The target was nicotine blue oxidoreductase from Actinomycetes.

Target sequence: MQTAGLLLAAGAGRRMGTPKALVTDPRGPWLTRAVRLLVDGGCDPVTVVLGAAAAEAGRLLDDELEVEVEVQVVLAERWSEGMGASLGAGLTALGDTAAPAVLVTLVDLPDLVPEVVRRLVAAGDGPASLARAAYAGVPGHPVLLGREHWAGVVASAVGDQGARDYLATREVRLVECGDLATGHDVDTPR

Starting binder: MSELKKKWVAKLEFESPIRKISVTIIFDEDKFEKLLEIAEEFIEAFKHDSKLKKLEIFSVWLPQ

Co-folded model of the target and the binder:
């Protein structure tokens, strides 16, 4: 059974000056690169949570995305309340799948590579697993959530913290990925 | 028991020769017209390379 991918791409991008799902840099659109990252890393299905400029972001997917796995797009009204609402909407939509776990990542991490995703998927140990990437020992994204945790994460996700409060009281396996990527987000224009 | 709220849901499926993309839009009960506007925006956005194969609109009780 495959680990699902969950991409959080709903942010308005206030510091960027454009919705994060629409950001492009010299290597291309962040949105399609992040979907390809999850697919190439072995996630199936892939769910994308959109918010700001959702239909325009959908056009990017239609125009530029060439993947053979099913892509599910979710738009939830409360996206503007922060990452917690987006994560909750994504996990709720995944409840209809048979996936034993989900790998959650963010659209604003453009230096991630599929090898990070593969390493985290391989570290998963079924529906009770909790793991997250670390970069030179600093915890970051992606985060692996076994299915048994999804309801608890949805219940506790608030504001911009995502799964942080849920994970803070539990044993989470750190998977070192500093040899592959920096783990840094991009929150200002270049 | 979690508090449930009535919501409108639109589900759309778009297919091309190389992929299938499904879209789920969820809005509160009092925002049905906004949901329809967003659904129309997705249909317009996908018209170039994909065909709309499914459009379902229904109400459901979901957690806030």
């Amino acid at each position: 059974m495959q680990t699902a991918g969950l991409l959080l791409a709903a942010g308005a991008g206030r510091r960027m000056g454009t919705p994060k799902a629409l950001v492009t840099d010299p290597r291309g659109p962040w949105l399609t690169r992040a979907v390809r990252l999850l697919v190439d890393g072995g996630c199936d299905p892939v769910t994308v949570v959109l918010g700001a400029a959702a239909a325009e972001a959908g056009r990017l997917l239609d125009d530029e995305l060439e993947v053979e796995v099913e892509v599910q797009v979710v738009l939830a009204e409360r996206w503007s309340e922060g990452m917690g609402a987006s994560l909750g909407a994504g996990l709720t939509a995944l409840g209809d799948t048979a996936a034993p776990a989900v790998l959650v990542t963010l659209v604003d991490l453009p230096d991630l590579v599929p090898e990070v995703v593969r390493r985290l998927v391989a570290a998963g140990d079924g529906p009770a697993s909790l793991a997250r990437a670390a970069y030179a020992g600093v915890p970051g994204h992606p985060v692996l959530l076994g299915r048994e945790h999804w309801a608890g994460v949805v219940a506790s996700a608030v504001g911009d913290q995502g799964a942080r409060d849920y994970l803070a009281t539990r044993e989470v396996r750190l998977v070192e990925c500093g040899d592959l990527a920096t783990g840094h987000d991009v929150d200002t224009p270049r | 028991m979690s508090e449930l709220k009535k919501k409108w849901v639109a589900k759309l499926e778009f297919e091309s020769p190389i992929r299938k993309i499904s879209v789920t839009i969820i809005f509160d009960e009092d925002k049905f017209e906004k949901l329809l506007e967003i659904a129309e925006e997705f249909i317009e956005a996908f018209k170039h390379d994909s065909k709309l194969k499914k459009l379902e609109i229904f109400s459901v009780w979901l957690p806030q």

All structures and binding outcomes here were computed predictions rather than measurements.

The first step was F46L, and its predicted effect on binding was neutral. In the binder's helix, F46 had rested against target G58 and D62, whereas leucine lay against target R59 and D62. A smaller hydrophobic side chain apparently covered this part of the target helix adequately. The starting design remained the template, the best design so far and the basis for the next substitution.

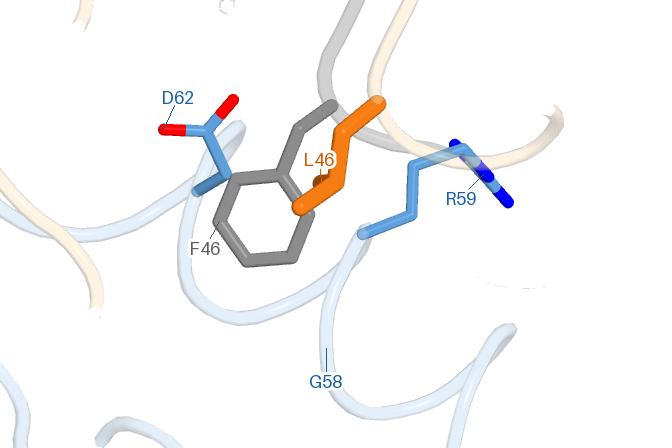
Binder F46L, with the old side chain in gray, the new one in orange and target G58, R59 and D62 in blue. Throughout, dashed lines are the polar contacts of just the one model drawn; a bond that most other predictions lack is treated as absent in the text.

The computed verdict on F27H/F42L was unchanged binding, so neither substitution was kept. In the binder's second strand, H27 retained the phenylalanine's contact with target E77 but not with L75. Binder F42 had sat against target A54, A55 and V73, while L42 only grazed A54, A55 and L75. New hydrogen bonds elsewhere, to target V67 and E70, may have offset the looser packing.

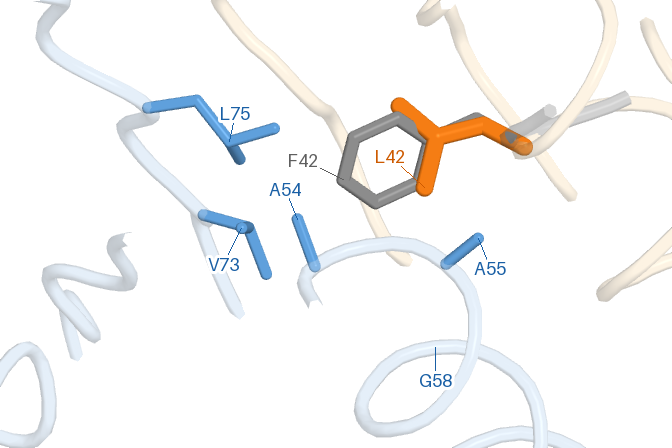
Binder F42L near target A54, A55, V73 and L75.

With F46K, the binder was predicted to bind the target less readily. Lysine replaced the ring's packing with a salt bridge to target D62 and a hydrogen bond to the backbone of target G58. Meanwhile, binder R19 lost its own salt bridge and hydrogen bond to D62. The new polar contacts probably did not repay the loss of hydrophobic cover.

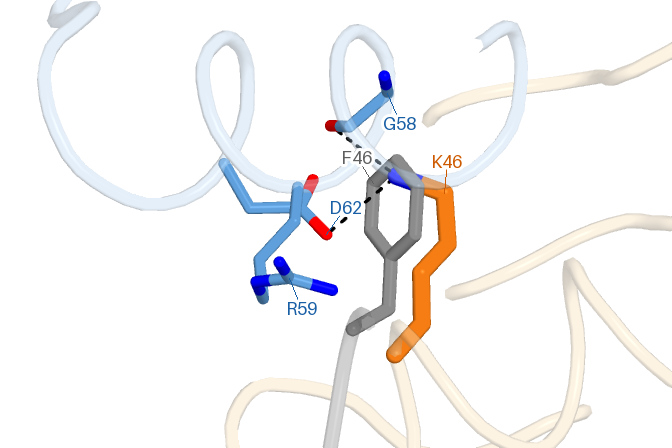
Binder F46K beside target G58, R59 and D62.

For the R19F variant, the modelled affinity declined. This binder loop arginine had engaged both the carboxylate and the backbone of target D62. Phenylalanine leaned on target D62 and L65 but could supply neither a charge nor a side-chain hydrogen bond, a likely drawback beside such an acidic stretch.

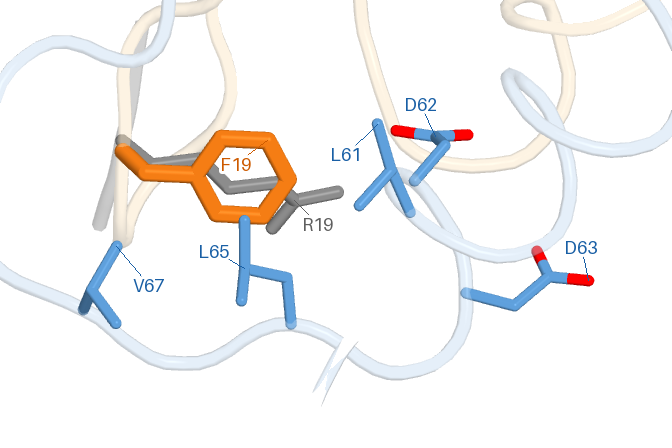
Binder R19F near target L61, D62, D63 and L65.

In the S22N variant, the binder's predicted hold on the target was stronger. Binder S22 had paired with target V71 and V73 through backbone hydrogen bonds. Asparagine preserved that pairing, and its longer amide side chain also hydrogen-bonded to target E70 and lay against Q72. This extra reach plausibly reinforced the joined strands. S22N entered the template.

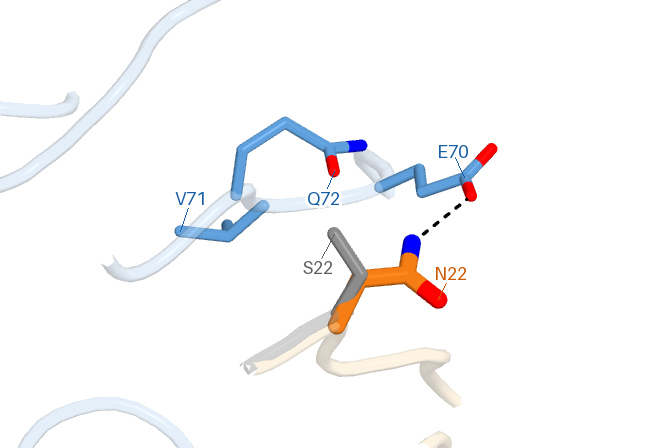
Binder S22N alongside target E70, V71 and Q72.

The predicted effect of F42Y on binding was strongly detrimental. In the template, binder F42 rested on target A54 and A55. Tyrosine added a hydrogen bond to the A54 backbone and touched target G58, V73 and L75, but binder R19 lost hydrogen bonds to target L65 and V67. Accommodating the hydroxyl may have disturbed the wider fit, although the contacts did not explain so large a loss.

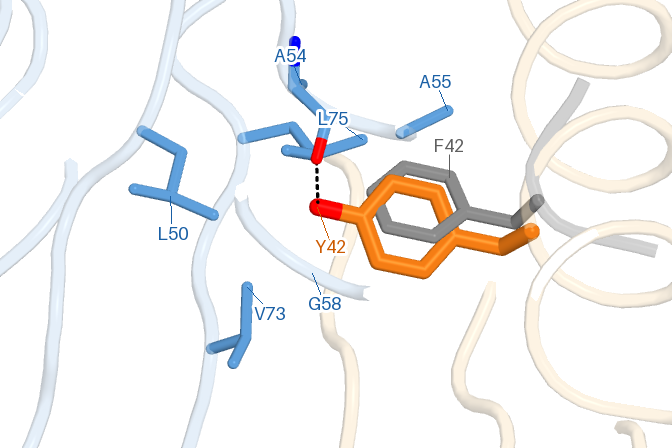
Binder F42Y among target A54, A55, G58, V73 and L75.

The verdict on S2T was no change in predicted binding. Serine and threonine alike only brushed target A155, so the added methyl group near the binder's N terminus seemed to have little to act on. The template kept serine.

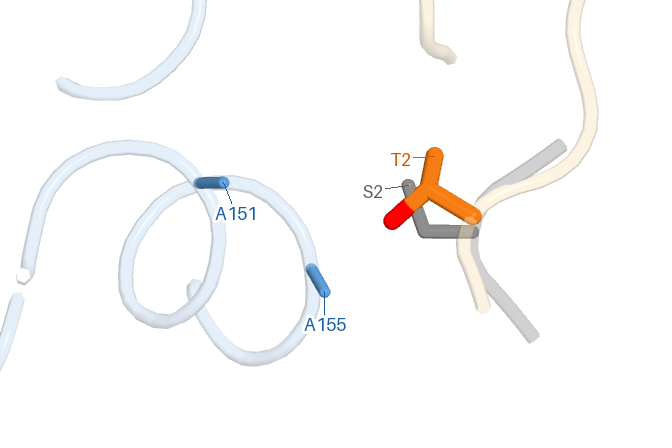
Binder S2T near target A151 and A155.

Given K5Y, the binder was expected to bind the target as before. Binder K5 had lain near the like charge of target R78. Tyrosine removed that pairing but found no lasting partner on the target. Relieving this possible repulsion brought no net benefit, and the substitution was dropped.

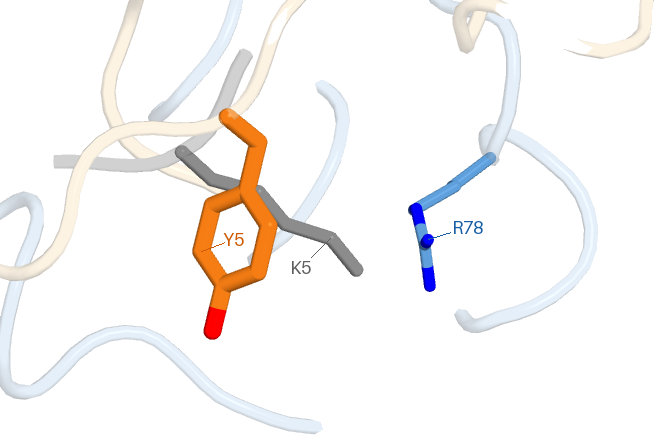
Binder K5Y with target R78.

For the I38E variant, the computed affinity held steady. Both side chains reached from the binder's helix to target L75. Glutamate's methylene groups may have stood in for isoleucine, which suggested that this position tolerated a charge. The template was left as it was.

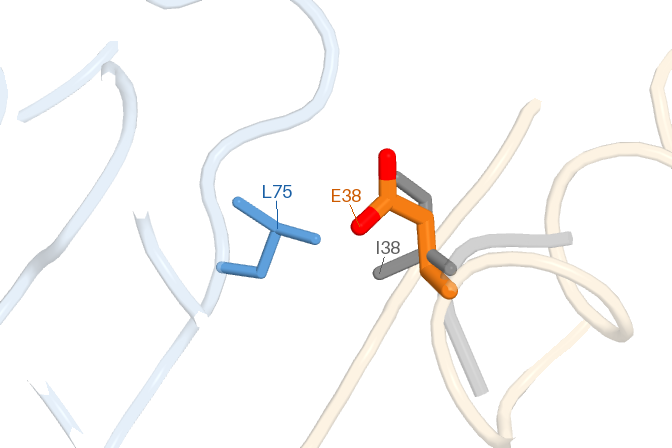
Binder I38E beside target L75.

In the K5R/F42N variant, the modelled hold on the target was far weaker. The binder could not be placed reliably, so there were no new contacts to interpret. K5R conserved the charge near target R78, whereas F42N removed the ring that had covered target A54 and A55. That made F42N the likelier cause, though the step did not separate the two.

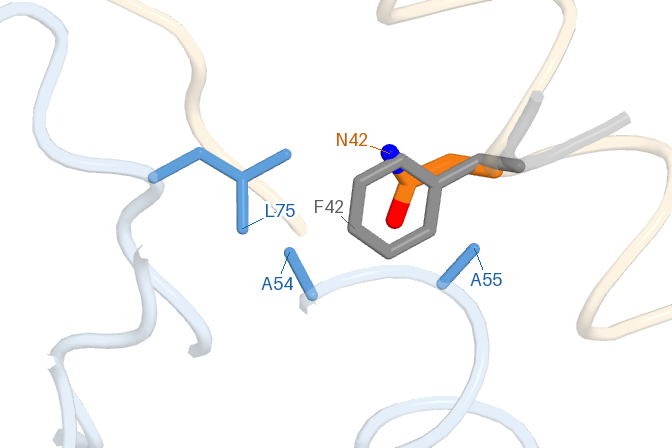
Binder F42N with target A54, A55 and L75.

The effect of F27M on predicted binding was neutral, and it was not adopted. Like the earlier histidine, methionine stayed against target E77 and gave up target L75. A phenyl ring thus appeared dispensable at binder position 27.

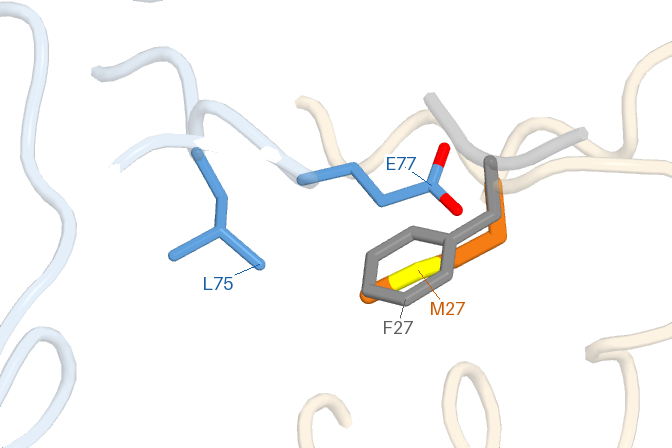
Binder F27M near target L75 and E77.

The computed verdict on F42L alone was reduced binding. Leucine scarcely reached target A54 and A55, and binder F27 lost contact with target L75. Alanines present a shallow surface that a broad ring probably covers better. F42L had been tolerated alongside F27H in the starting design, so its cost seemed to depend on the surrounding sequence.

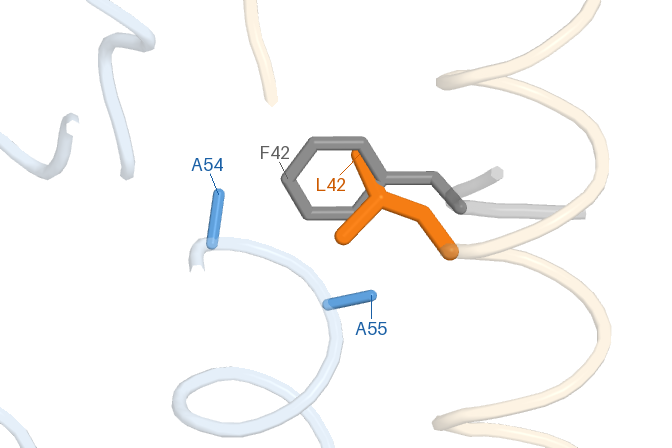
Binder F42L beside target A54 and A55.

Carrying V23R, the binder was predicted to bind less readily. Valine in the binder's second strand had nestled against target V73. Arginine kept that contact, hydrogen-bonded to the backbone of target G58 and formed a salt bridge with target D62, while binder R19 lost its bridge to the same residue. As with F46K, one salt bridge replaced another, perhaps at the price of putting a charge in a hydrophobic site.

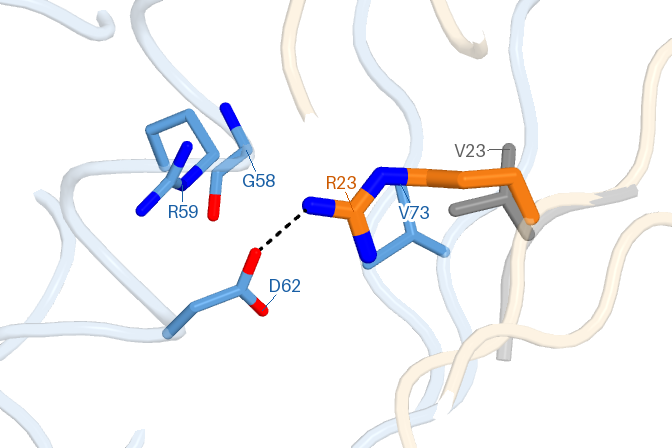
Binder V23R among target G58, R59, D62 and V73.

For the K20P/Q64N variant, the predicted affinity improved. Binder K20 had touched target E70 and made a backbone hydrogen bond with V71, whereas proline merely skimmed V71. At the binder's C terminus, Q64 had lacked a stable partner, but N64 hydrogen-bonded to target R78. Binder R19 also left target D62 and met E68. A stiffer loop, the new terminal bond or both could have helped, and the two substitutions joined S22N in the template.

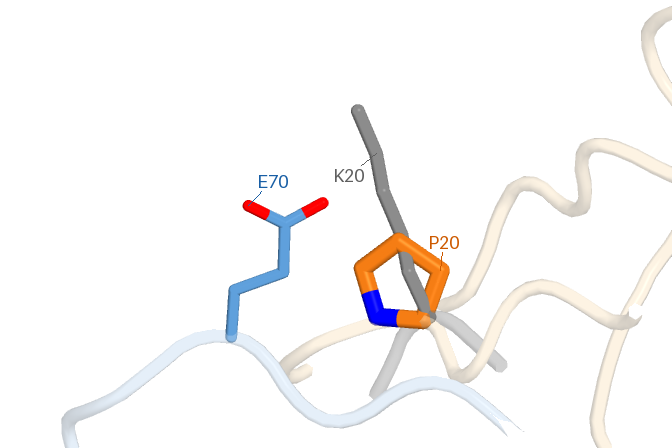
Binder K20P near target E70.

In the F46N variant, the binder's computed hold was much weaker. Binder F46 had spanned target G58, R59 and D62, and with asparagine no dependable complex emerged. Since leucine had been tolerated and lysine had not, the position appeared to need hydrophobic bulk, suited to the open helix surface around a glycine.

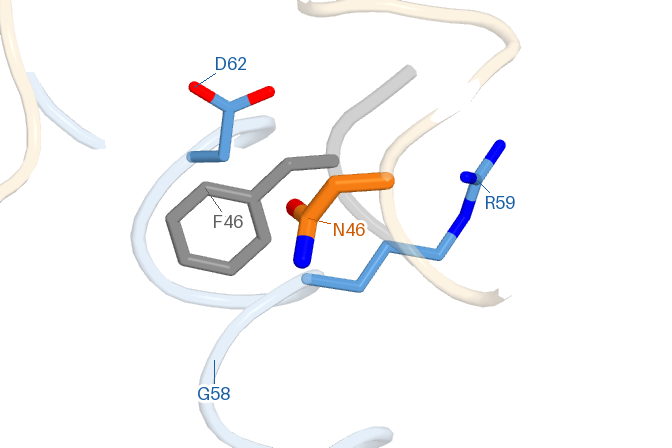
Binder F46N with target G58, R59 and D62.

The modelled effect of D28G/F46L on binding was detrimental. Binder D28 had made a backbone hydrogen bond to target E77 and a salt bridge with R78, while binder F46 had covered the target helix. The variant settled in a different orientation, with neither new residue in sustained contact. F46L had earlier been neutral, which cast suspicion on a flexible glycine in the strand, but that comparison came from a different template.

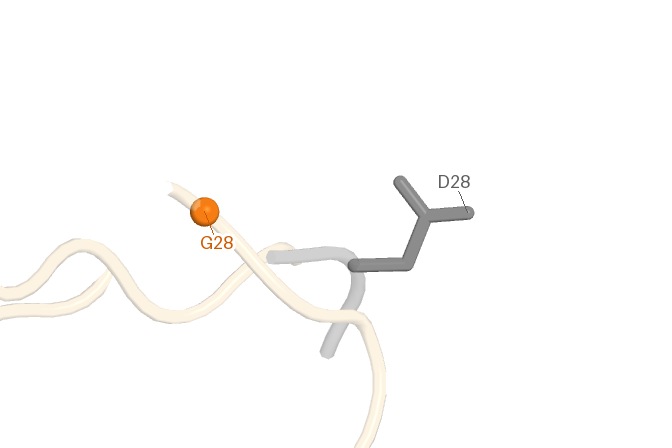
Binder D28G, with the old binder superimposed on the new pose and no target residue near enough to draw.

With D49R, the binder was expected to bind the target more readily. The aspartate, in the loop after the binder's helix, had sat close to the negative charges of target D62 and D63. Arginine stayed against D63 and hydrogen-bonded to its backbone. No salt bridge appeared, so relief of repulsion and the new hydrogen bond were the likely reasons. D49R was carried into the template.

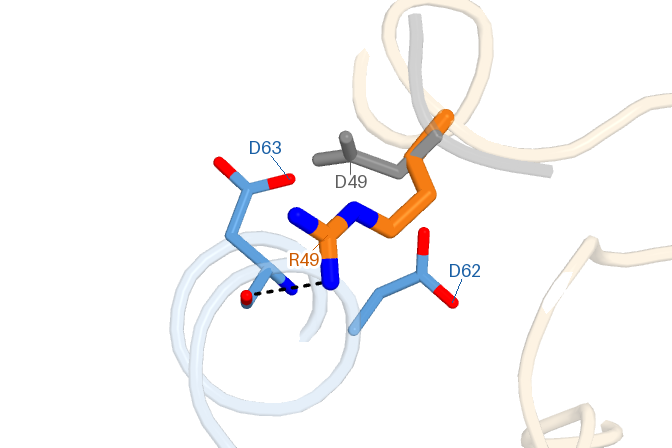
Binder D49R beside target D62 and D63.

For the D28R variant, the predicted affinity declined. Binder D28 had also faced a like charge, on target E77, and arginine turned that pairing into a salt bridge. However, binder K31 lost its bridge to E77, and binder I26 lost its backbone hydrogen bond to it. The charge reversal seemed to cost its neighbors more than it gained, and it was discarded.

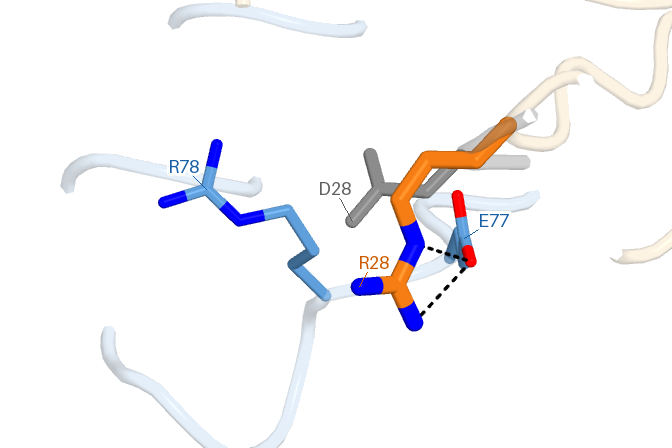
Binder D28R beside target E77 and R78.

The best design overall carried K20P/S22N/D49R/Q64N. It was predicted to bind far better than the starting design, with a confidently modelled interface.

Final binder: MSELKKKWVAKLEFESPIRPINVTIIFDEDKFEKLLEIAEEFIEAFKHRSKLKKLEIFSVWLPN

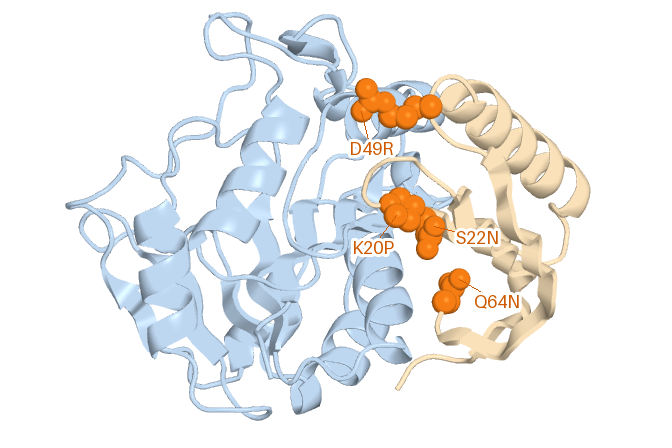
The final complex, with the target in pale blue, the binder in pale orange and side chains that differ from the start as orange spheres.

For this target, the predictions favored a binder strand whose backbone, at positions 22, 24 and 26, paired with target V73, L75 and E77, with asparagine preferred to serine at 22. Beside it they favored a hydrophobic face: binder V23 against target V73, phenylalanine at 42 over target A54 and A55, and a bulky nonpolar residue at 46 over target G58, R59 and D62. Along the acidic stretch from target D62 to E68, they favored arginines at binder positions 19 and 49, both hydrogen-bonded to the target backbone. Binder P20 and N64 were favored as a pair, and D28 was best left in place, with binder K31 bridging to target E77.

Binder positions 2, 27 and 38 tolerated the substitutions tried, as position 5 did tyrosine. The predictions argued against arginine at 23, polar or charged side chains at 46, shrinking the ring at 42 or adding a hydroxyl to it, and new salt bridges that displaced existing ones.